The target is a Tir chaperone (CesT) family protein from Shewanella.

Target sequence: MDVSLKINSILQNFGDSIGLTDLALKDNSVSLSFDDKLVVRIIYQAENELLIFEAQITECANLDDAILRSLLAFNYHWSEHRLVFGLNLEEQQLCLYQHIDVETLDLAQFETILAEQVAQAERWAELLNIEDLEPEAELERHHLTNISGIKV

Starting minibinder sequence: MSFEELMENPDFAAAFFYLLFFWEKLYEILEESDDDDEEIEEMLKQVKKLLKEAIKLMKEAKKGDSEDFEEKMRKVLKKAEKIEKKLKQ

Structure prediction before any mutation:
């Protein structure tokens, strides 16, 4: 199966399960919005056949040197984990990244990784943003999620 | 490294990192535990408050007295140590 066709099949099946038709890569990426608060971009990197998850955490302006040093230390000690912090300077966002090989990917694994990405990104965004107005929802599933602020 | 070692000779980036690491560890425990682990949930709320206080202290330190900052940060770390000991009992 063509790798892009496989990814779009997974995306379509996922989209169907959440009521979003025609979810697919456009220019090798697609963006999902969760509760109008969290943006996750899913990027197909063709040269390495990787699917990359990028979750926006907070604006770069919210970060000072001590926080940045701690995040780098976190990356060093958690380098065996899938999740790595990085700065997306085009978007001026601190982002949380992970990737997976498309060769072994299926829908169940995609859903697990995405749920993990969302849960982690929500916890970090709640911590690092200046105002914390999020309800205590760390253990509950979001309902009425607008996954498509960017057409998810 | 431990909260006790950090309290004796605090490196502020290391202190904040260790709080972050502990907070993530509590989430891992909660995700692997049975339903409705209220004790871990309370610990998470307490550690989150400590993290927010540490962030505030670091921002104030850019403007202010580093001696006052050290004492306040040690108080944060001491509270974190108490939570960690309770977890391990």
């Amino acid at each position: 199966m063509d790798v892009s066709l496989k990814i779009n099949s997974i995306l379509q099946n996922f989209g169907d399960s959440i009521g979003l038709t025609d979810l697919a890569l456009k220019d090798n990426s697609v963006s999902l919005s969760f509760d109008d608060k969290l943006v996750v971009r899913i990027i197909y990197q063709a040269e390495n056949e990787l699917l990359i998850f990028e979750a926006q955490i907070t604006e770069c302006a919210n970060l000072d040197d001590a926080i940045l040093r701690s995040l780098l230390a976190f990356n060093y000690h958690w380098s065996e984990h899938r999740l790595v912090f990085g700065l997306n300077l085009e978007e001026q966002q601190l982002c949380l990244y992970q990737h997976i090989d498309v060769e072994t990917l299926d829908l169940a694994q995609f859903e697990t990784i995405l749920a993990e990405q969302v849960a982690q990104a929500e916890r970090w965004a709640e911590l690092l943003n200046i105002e914390d107005l999020e309800p205590e929802a760390e253990l509950e599933r979001h309902h009425l999620t607008n996954i498509s602020g960017i057409k998810v | 490294m431990s909260f006790e070692e950090l309290m004796e000779n605090p490196d502020f980036a290391a202190a904040f990192f260790y709080l972050l690491f502990f907070w993530e560890k509590l989430y891992e425990i909660l995700e692997e535990s049975d339903d409705d682990d209220e004790e871990i949930e309370e610990m998470l709320k307490q550690v989150k408050k400590l993290l927010k206080e540490a962030i505030k202290l670091m921002k104030e330190a850019k403007k202010g007295d580093s001696e006052d900052f050290e004492e306040k940060m040690r108080k944060v770390l001491k509270k974190a140590e108490k939570i960690e000991k309770k977890l391990k009992q």

All structures and binding outcomes here are computed predictions, not measurements.

The first trial mutates the binder's lysine 62 to tyrosine in helix 3, where the lysine rests against target Asp64. All told, the variant is predicted to bind more weakly than the starting design, which remains the incumbent. Its pose is unresolved, but a positive charge may suit the aspartate better than a ring does.

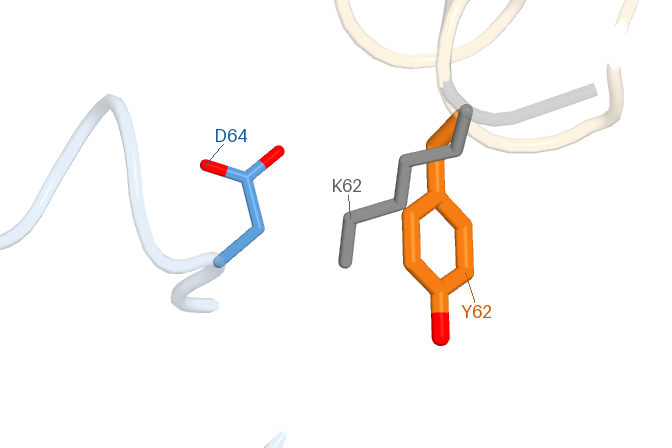
Lysine 62 (gray) to tyrosine (orange), overlaid on the earlier pose, with target Asp64 (blue). Here and below, any dashes link polar atoms that lie close in one sampled model; the discussion ignores those that don't recur across predictions.

Lysine 52 to alanine removes a helix 3 side chain that hydrogen-bonds to the target backbone at Glu126 and Asn129. With alanine in place, modelled binding is plausibly the same, and the incumbent stays. No reliable pose emerges, though the tie suggests those bonds add little.

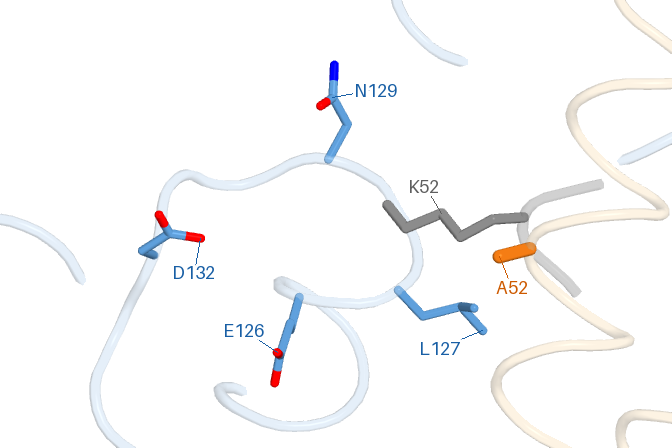
Lysine 52 to alanine, with target Glu126 and Asn129.

In helix 2, leucine 20 to aspartate accompanies glutamate 24 to lysine. The leucine touches target Trp124, and the glutamate hydrogen-bonds to target Gln120. The model estimates that the pair diminishes binding. The pose is uncertain; burying a carboxylate against tryptophan could be costly, but either mutation may be responsible.

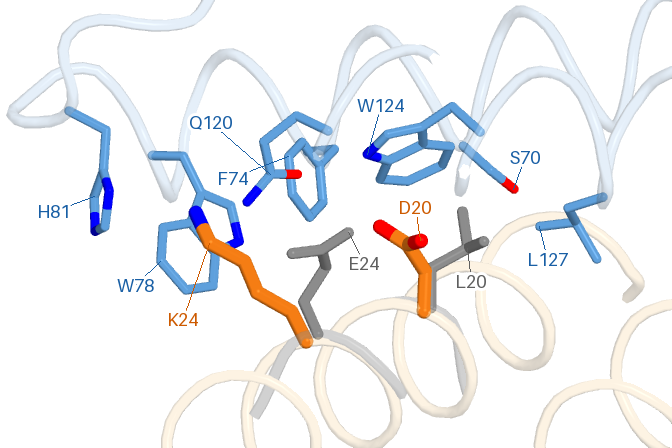
Leucine 20 to aspartate and glutamate 24 to lysine, overlaid on the earlier pose, with target Gln120 and Trp124.

Phenylalanine 21 to proline and glutamate 28 to tryptophan change helix 2 residues with no lasting target contact. The variant is expected to bind less avidly than the incumbent. No dependable contacts explain this, although a mid-helix proline may disturb the backbone.

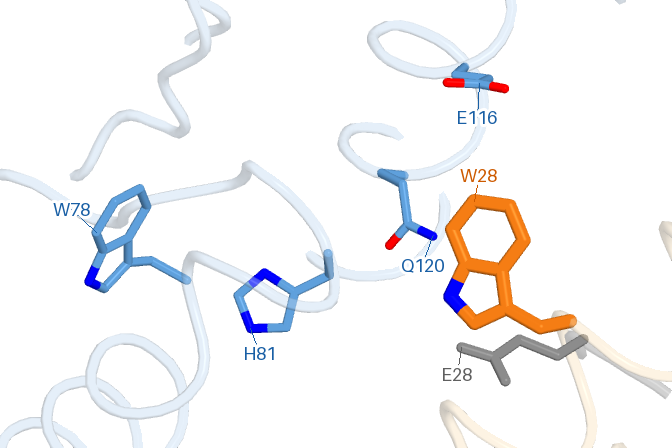
Glutamate 28 to tryptophan, with target Trp78 and His81.

Tyrosine 27 to lysine replaces a helix 2 ring lying against target Arg123. It would seem that this leaves predicted affinity lower. The variant has no settled pose, but arginine plausibly prefers an aromatic face to an aliphatic chain, especially a positive one.

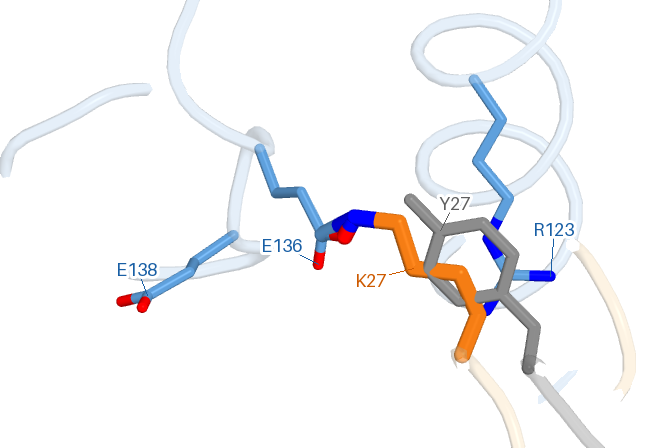
Tyrosine 27 to lysine, with target Arg123.

Tyrosine 27 to leucine replaces the same ring, alongside glutamate 41 to arginine at a helix 3 site without steady target contact. Overall, computed binding is weaker. The pose is again unclear. Loss of the ring would fit both trials at position 27, though the second mutation confounds this one.

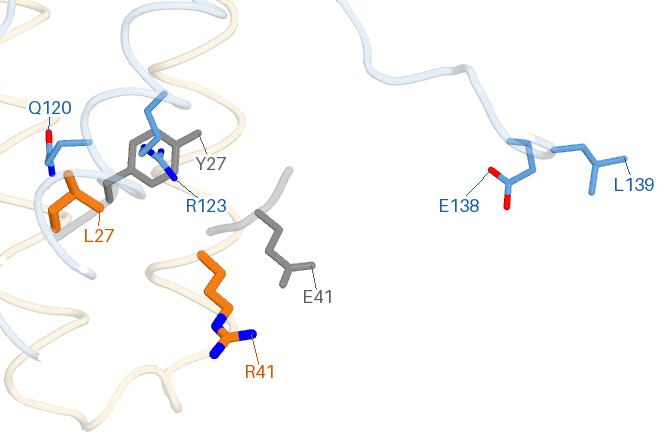
Tyrosine 27 to leucine and glutamate 41 to arginine, with target Arg123 and Glu138.

Lysine 59 to arginine alters a helix 3 residue that only grazes target Asp64 and Ile130. With arginine in place, the design is predicted to bind better and becomes the incumbent. Arg59 hydrogen-bonds to the backbone of target Asn62, probably helped by its longer reach and additional donor groups.

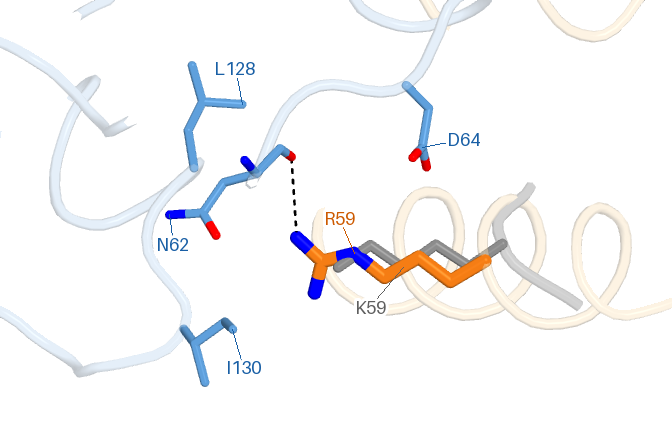
Lysine 59 to arginine, with target Asn62 and Asp64.

The next trial combines phenylalanine 16 to tryptophan with phenylalanine 17 to valine in helix 2. Phe16 touches target Ile67 and Ser70, while Phe17 covers target Ser70, Ala73, Phe74 and His77. The model estimates essentially unchanged binding, so neither is kept. Trp16 meets target Ser70, Leu127 and Leu128, and Val17 retains only Ser70 and Ala73. Binder Arg59 gains a salt bridge to target Asp64 as binder Ile55 leaves target Ile67. Gains and losses may cancel.

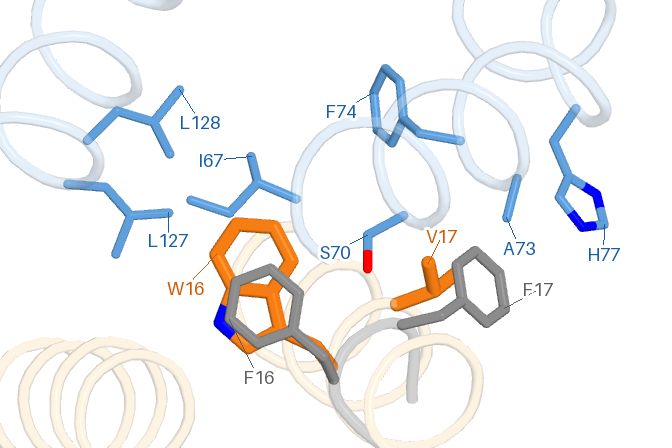
Phenylalanine 16 to tryptophan and phenylalanine 17 to valine, with target Ser70, Phe74 and Leu127.

Glutamate 24 to glutamine comes with leucine 51 to alanine. The glutamate contacts target Phe74, pairs with Arg123 and hydrogen-bonds to Trp124; the leucine, in helix 3, leans on target Leu127. The variant is expected to bind far more avidly than the incumbent, and both mutations carry forward. Gln24 keeps Phe74 and hydrogen-bonds to Arg123, while Ala51 hardly reaches Leu127. Binder Phe12, Phe21 and Tyr27 gain target Ile67, His81 and Gln120 respectively, while helix 3 gives up some packing. A neutral amide and a smaller side chain may together let helix 2 seat better.

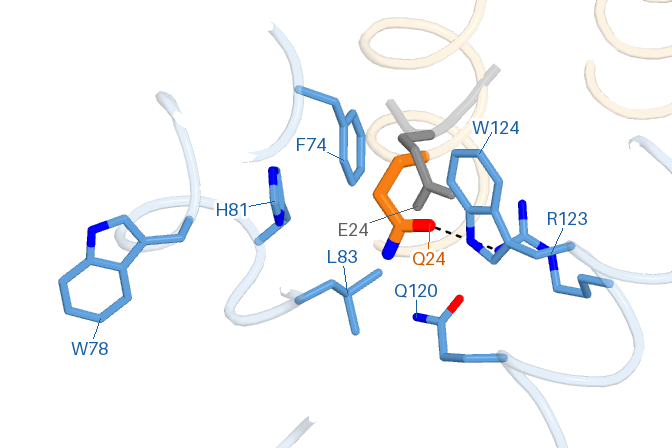
Glutamate 24 to glutamine, with target Phe74, Arg123 and Trp124.

Phenylalanine 16 to glutamate and lysine 62 to glycine replace a ring on target Ile67 and Ser70 and a lysine now salt-bridged to target Asp64. Predicted affinity appears far lower. The binder shifts, its Glu16 landing against target Ala66 and near Asp64, while Gly62 holds no contact and binder Phe12 loses target Ala66 and Ile67. Charge repulsion, lost packing and the missing bridge may all contribute.

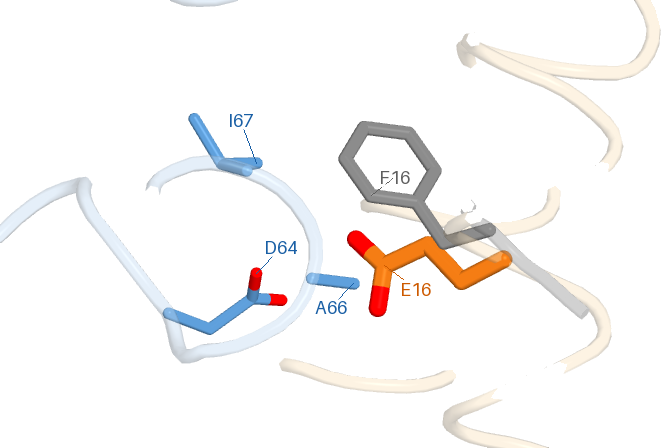
Phenylalanine 16 to glutamate, the old binder overlaid on the new pose, with target Asp64, Ala66 and Ile67.

Arginine 59 to lysine changes the residue that bonds to target Asn62 and salt-bridges to Asp64. All told, the variant is predicted to bind far more weakly. Lys59 makes no persistent contact, and binder Ile55 loses target Ile67. Since charge is conserved, the guanidinium's reach and geometry probably matter.

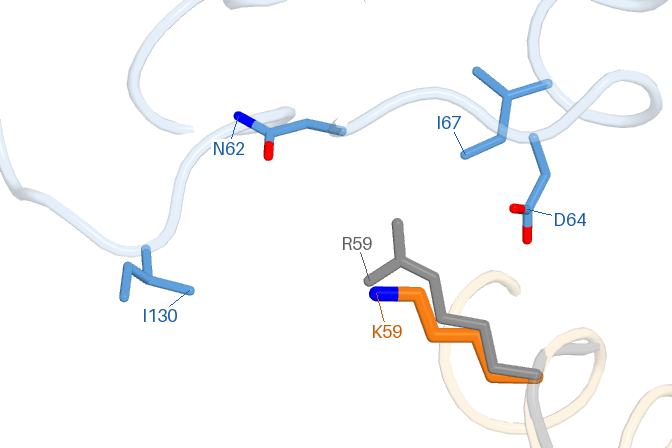
Arginine 59 to lysine, with target Asn62 and Asp64.

Phenylalanine 17 to tryptophan and lysine 62 to alanine alter the ring on the target's Ser70 to His77 stretch and a salt bridge to its Asp64. With both in place, modelled binding is far worse. No trustworthy pose shows whether the bulkier ring or the lost charge is responsible.

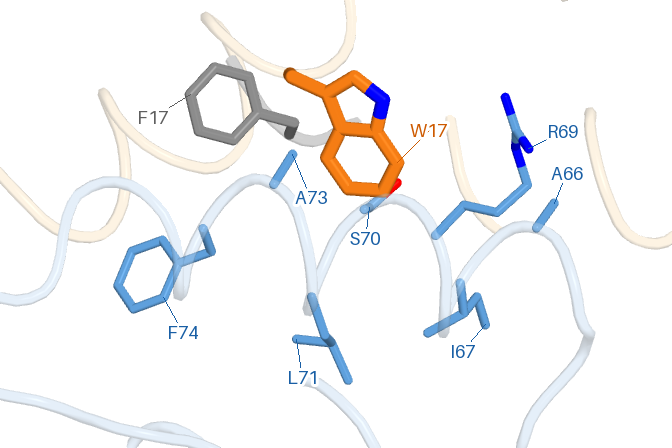
Phenylalanine 17 to tryptophan, overlaid on the earlier pose, with target Ser70, Ala73 and Phe74.

Tryptophan 23 to valine is paired with lysine 62 to asparagine. The tryptophan, in helix 2, spans target Arg123, Trp124 and Leu127, and the lysine pairs with target Asp64. The model estimates sharply diminished binding. Val23 has no stable contact, binder Asn62 only brushes Asp64, and binder Phe21 and Gln24 lose packing. Valine seems too short for this patch, although the lost bridge could also count.

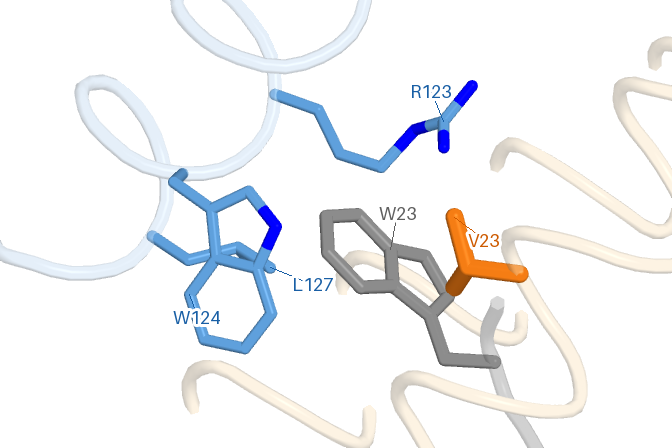
Tryptophan 23 to valine, with target Arg123, Trp124 and Leu127.

Alanine 13 to proline and phenylalanine 21 to tyrosine both lie in helix 2. The alanine makes a backbone hydrogen bond with target Ser70, and the phenylalanine touches target His77 and His81. The variant is expected to bind more avidly than the incumbent and replaces it. Pro13 keeps the bond and adds target Arg69; Tyr21 keeps His77 and hydrogen-bonds to target Glu80. Proline is often tolerated near a helix's start, and a hydroxyl suits a carboxylate, so either may help.

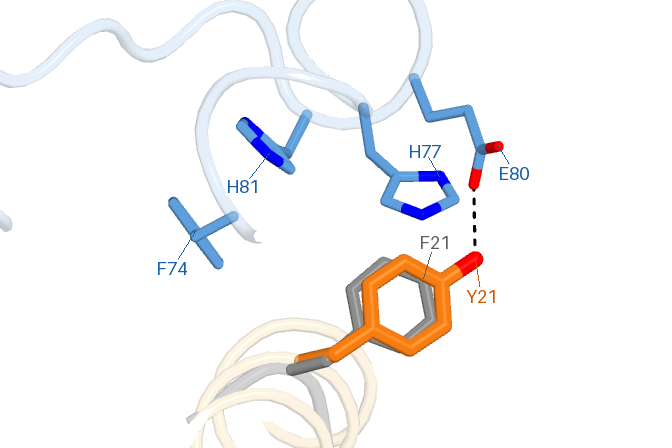
Phenylalanine 21 to tyrosine, with target His77, Glu80 and His81.

Phenylalanine 17 to arginine and arginine 59 to serine replace the ring covering target Ser70, Ala73, Phe74 and His77 and the link to target Asn62 and Asp64. It would seem that computed affinity ends up far lower. The pose is too uncertain to explain why, but a charge may sit poorly on that largely nonpolar patch, and serine is probably too short to keep the link.

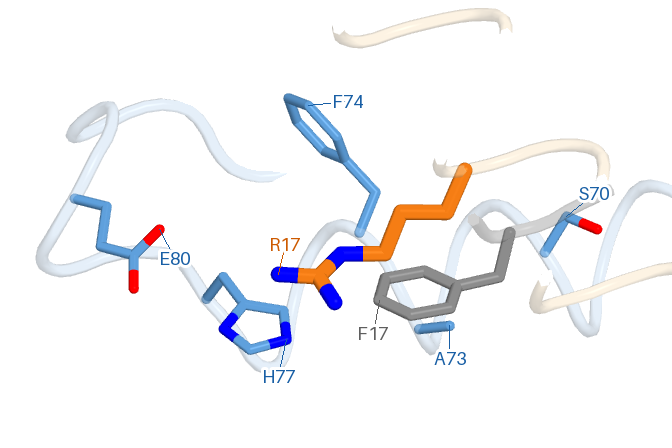
Phenylalanine 17 to arginine, with target Ser70, Ala73, Phe74 and His77.

Glutamine 24 to glutamate puts a charge on the residue touching target Phe74 and bonding to Arg123. On balance, the variant is predicted to bind far more weakly. Glu24 keeps Phe74 but bonds to target Gln120 instead, while binder Tyr21 and Tyr27 lose packing against target Glu80 and Gln120. This isolates position 24 and suggests that its aromatic surroundings favor a neutral amide, despite the nearby arginine.

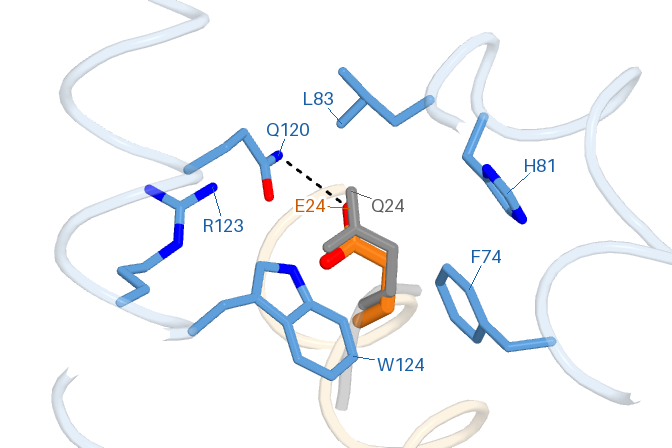
Glutamine 24 to glutamate, with target Phe74, Gln120 and Arg123.

In helix 3, lysine 48 to tyrosine joins methionine 58 to histidine. The lysine salt-bridges to target Glu126 and touches Leu127, and the methionine lies against target Asp64 and Ile67. With both in place, modelled binding is plausibly the same, and the incumbent stays. Both new rings keep their predecessors' neighbors; Tyr48 gives up the salt bridge, while His58 adds a hydrogen bond to Asp64. These changes and the mixed shifts in packing elsewhere may offset one another.

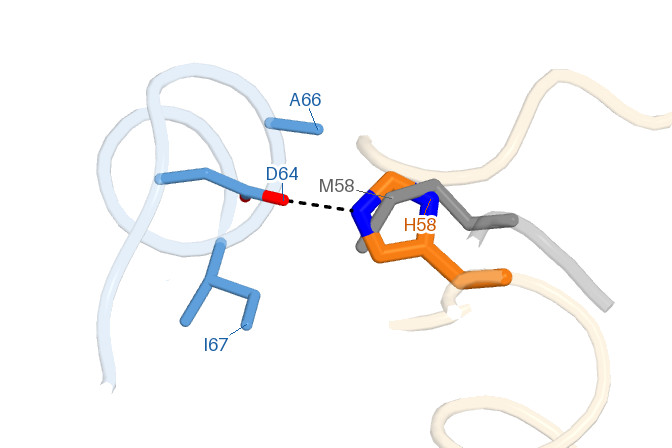
Methionine 58 to histidine, with target Asp64, Ala66 and Ile67.

The best design overall carries alanine 13 to proline, phenylalanine 21 to tyrosine, glutamate 24 to glutamine, leucine 51 to alanine and lysine 59 to arginine. It is predicted to bind far better than the start, through a confidently modelled interface.

Final sequence: MSFEELMENPDFPAAFFYLLYFWQKLYEILEESDDDDEEIEEMLKQVKKLAKEAIKLMREAKKGDSEDFEEKMRKVLKKAEKIEKKLKQ

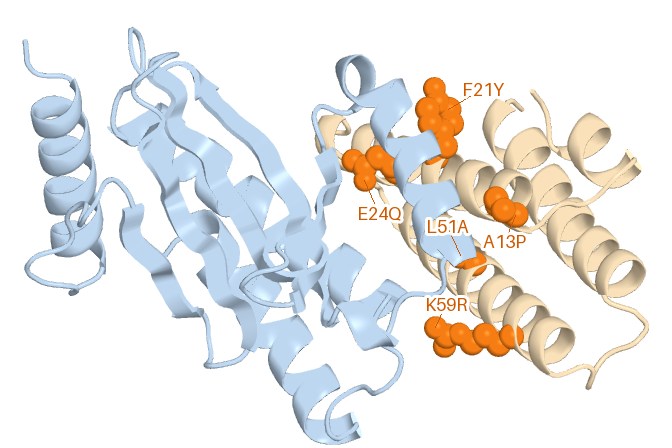
The final complex, with the target pale blue, the binder pale orange and the side chains that differ from the start as orange spheres.

Against this target, the predictions favor a helix 2 face of aromatic and nonpolar side chains. Binder Phe12, Phe16 and Phe17 cover the target helix from Ala66 to His77, while binder Leu20, Trp23 and Tyr27 cover the stretch from Gln120 to Leu127. Within that face, they favor neutral glutamine at 24, between target Phe74 and Arg123. Proline at 13 and a tyrosine at 21 that reaches target Glu80 are supported only as a pair, and alanine at 51 is never tested alone.

On helix 3, the predictions favor arginine specifically at 59, to engage target Asn62 and Asp64, and probably lysine at 62 beside the same aspartate. Binder positions 48, 52 and 58 appear more tolerant. The clearest things to avoid are glutamate at 24, lysine at 27 or 59, and tyrosine at 62. The paired mutations also argue, less decisively, against charges at 16, 17 or 20, a small side chain at 23, and proline in the middle of helix 2.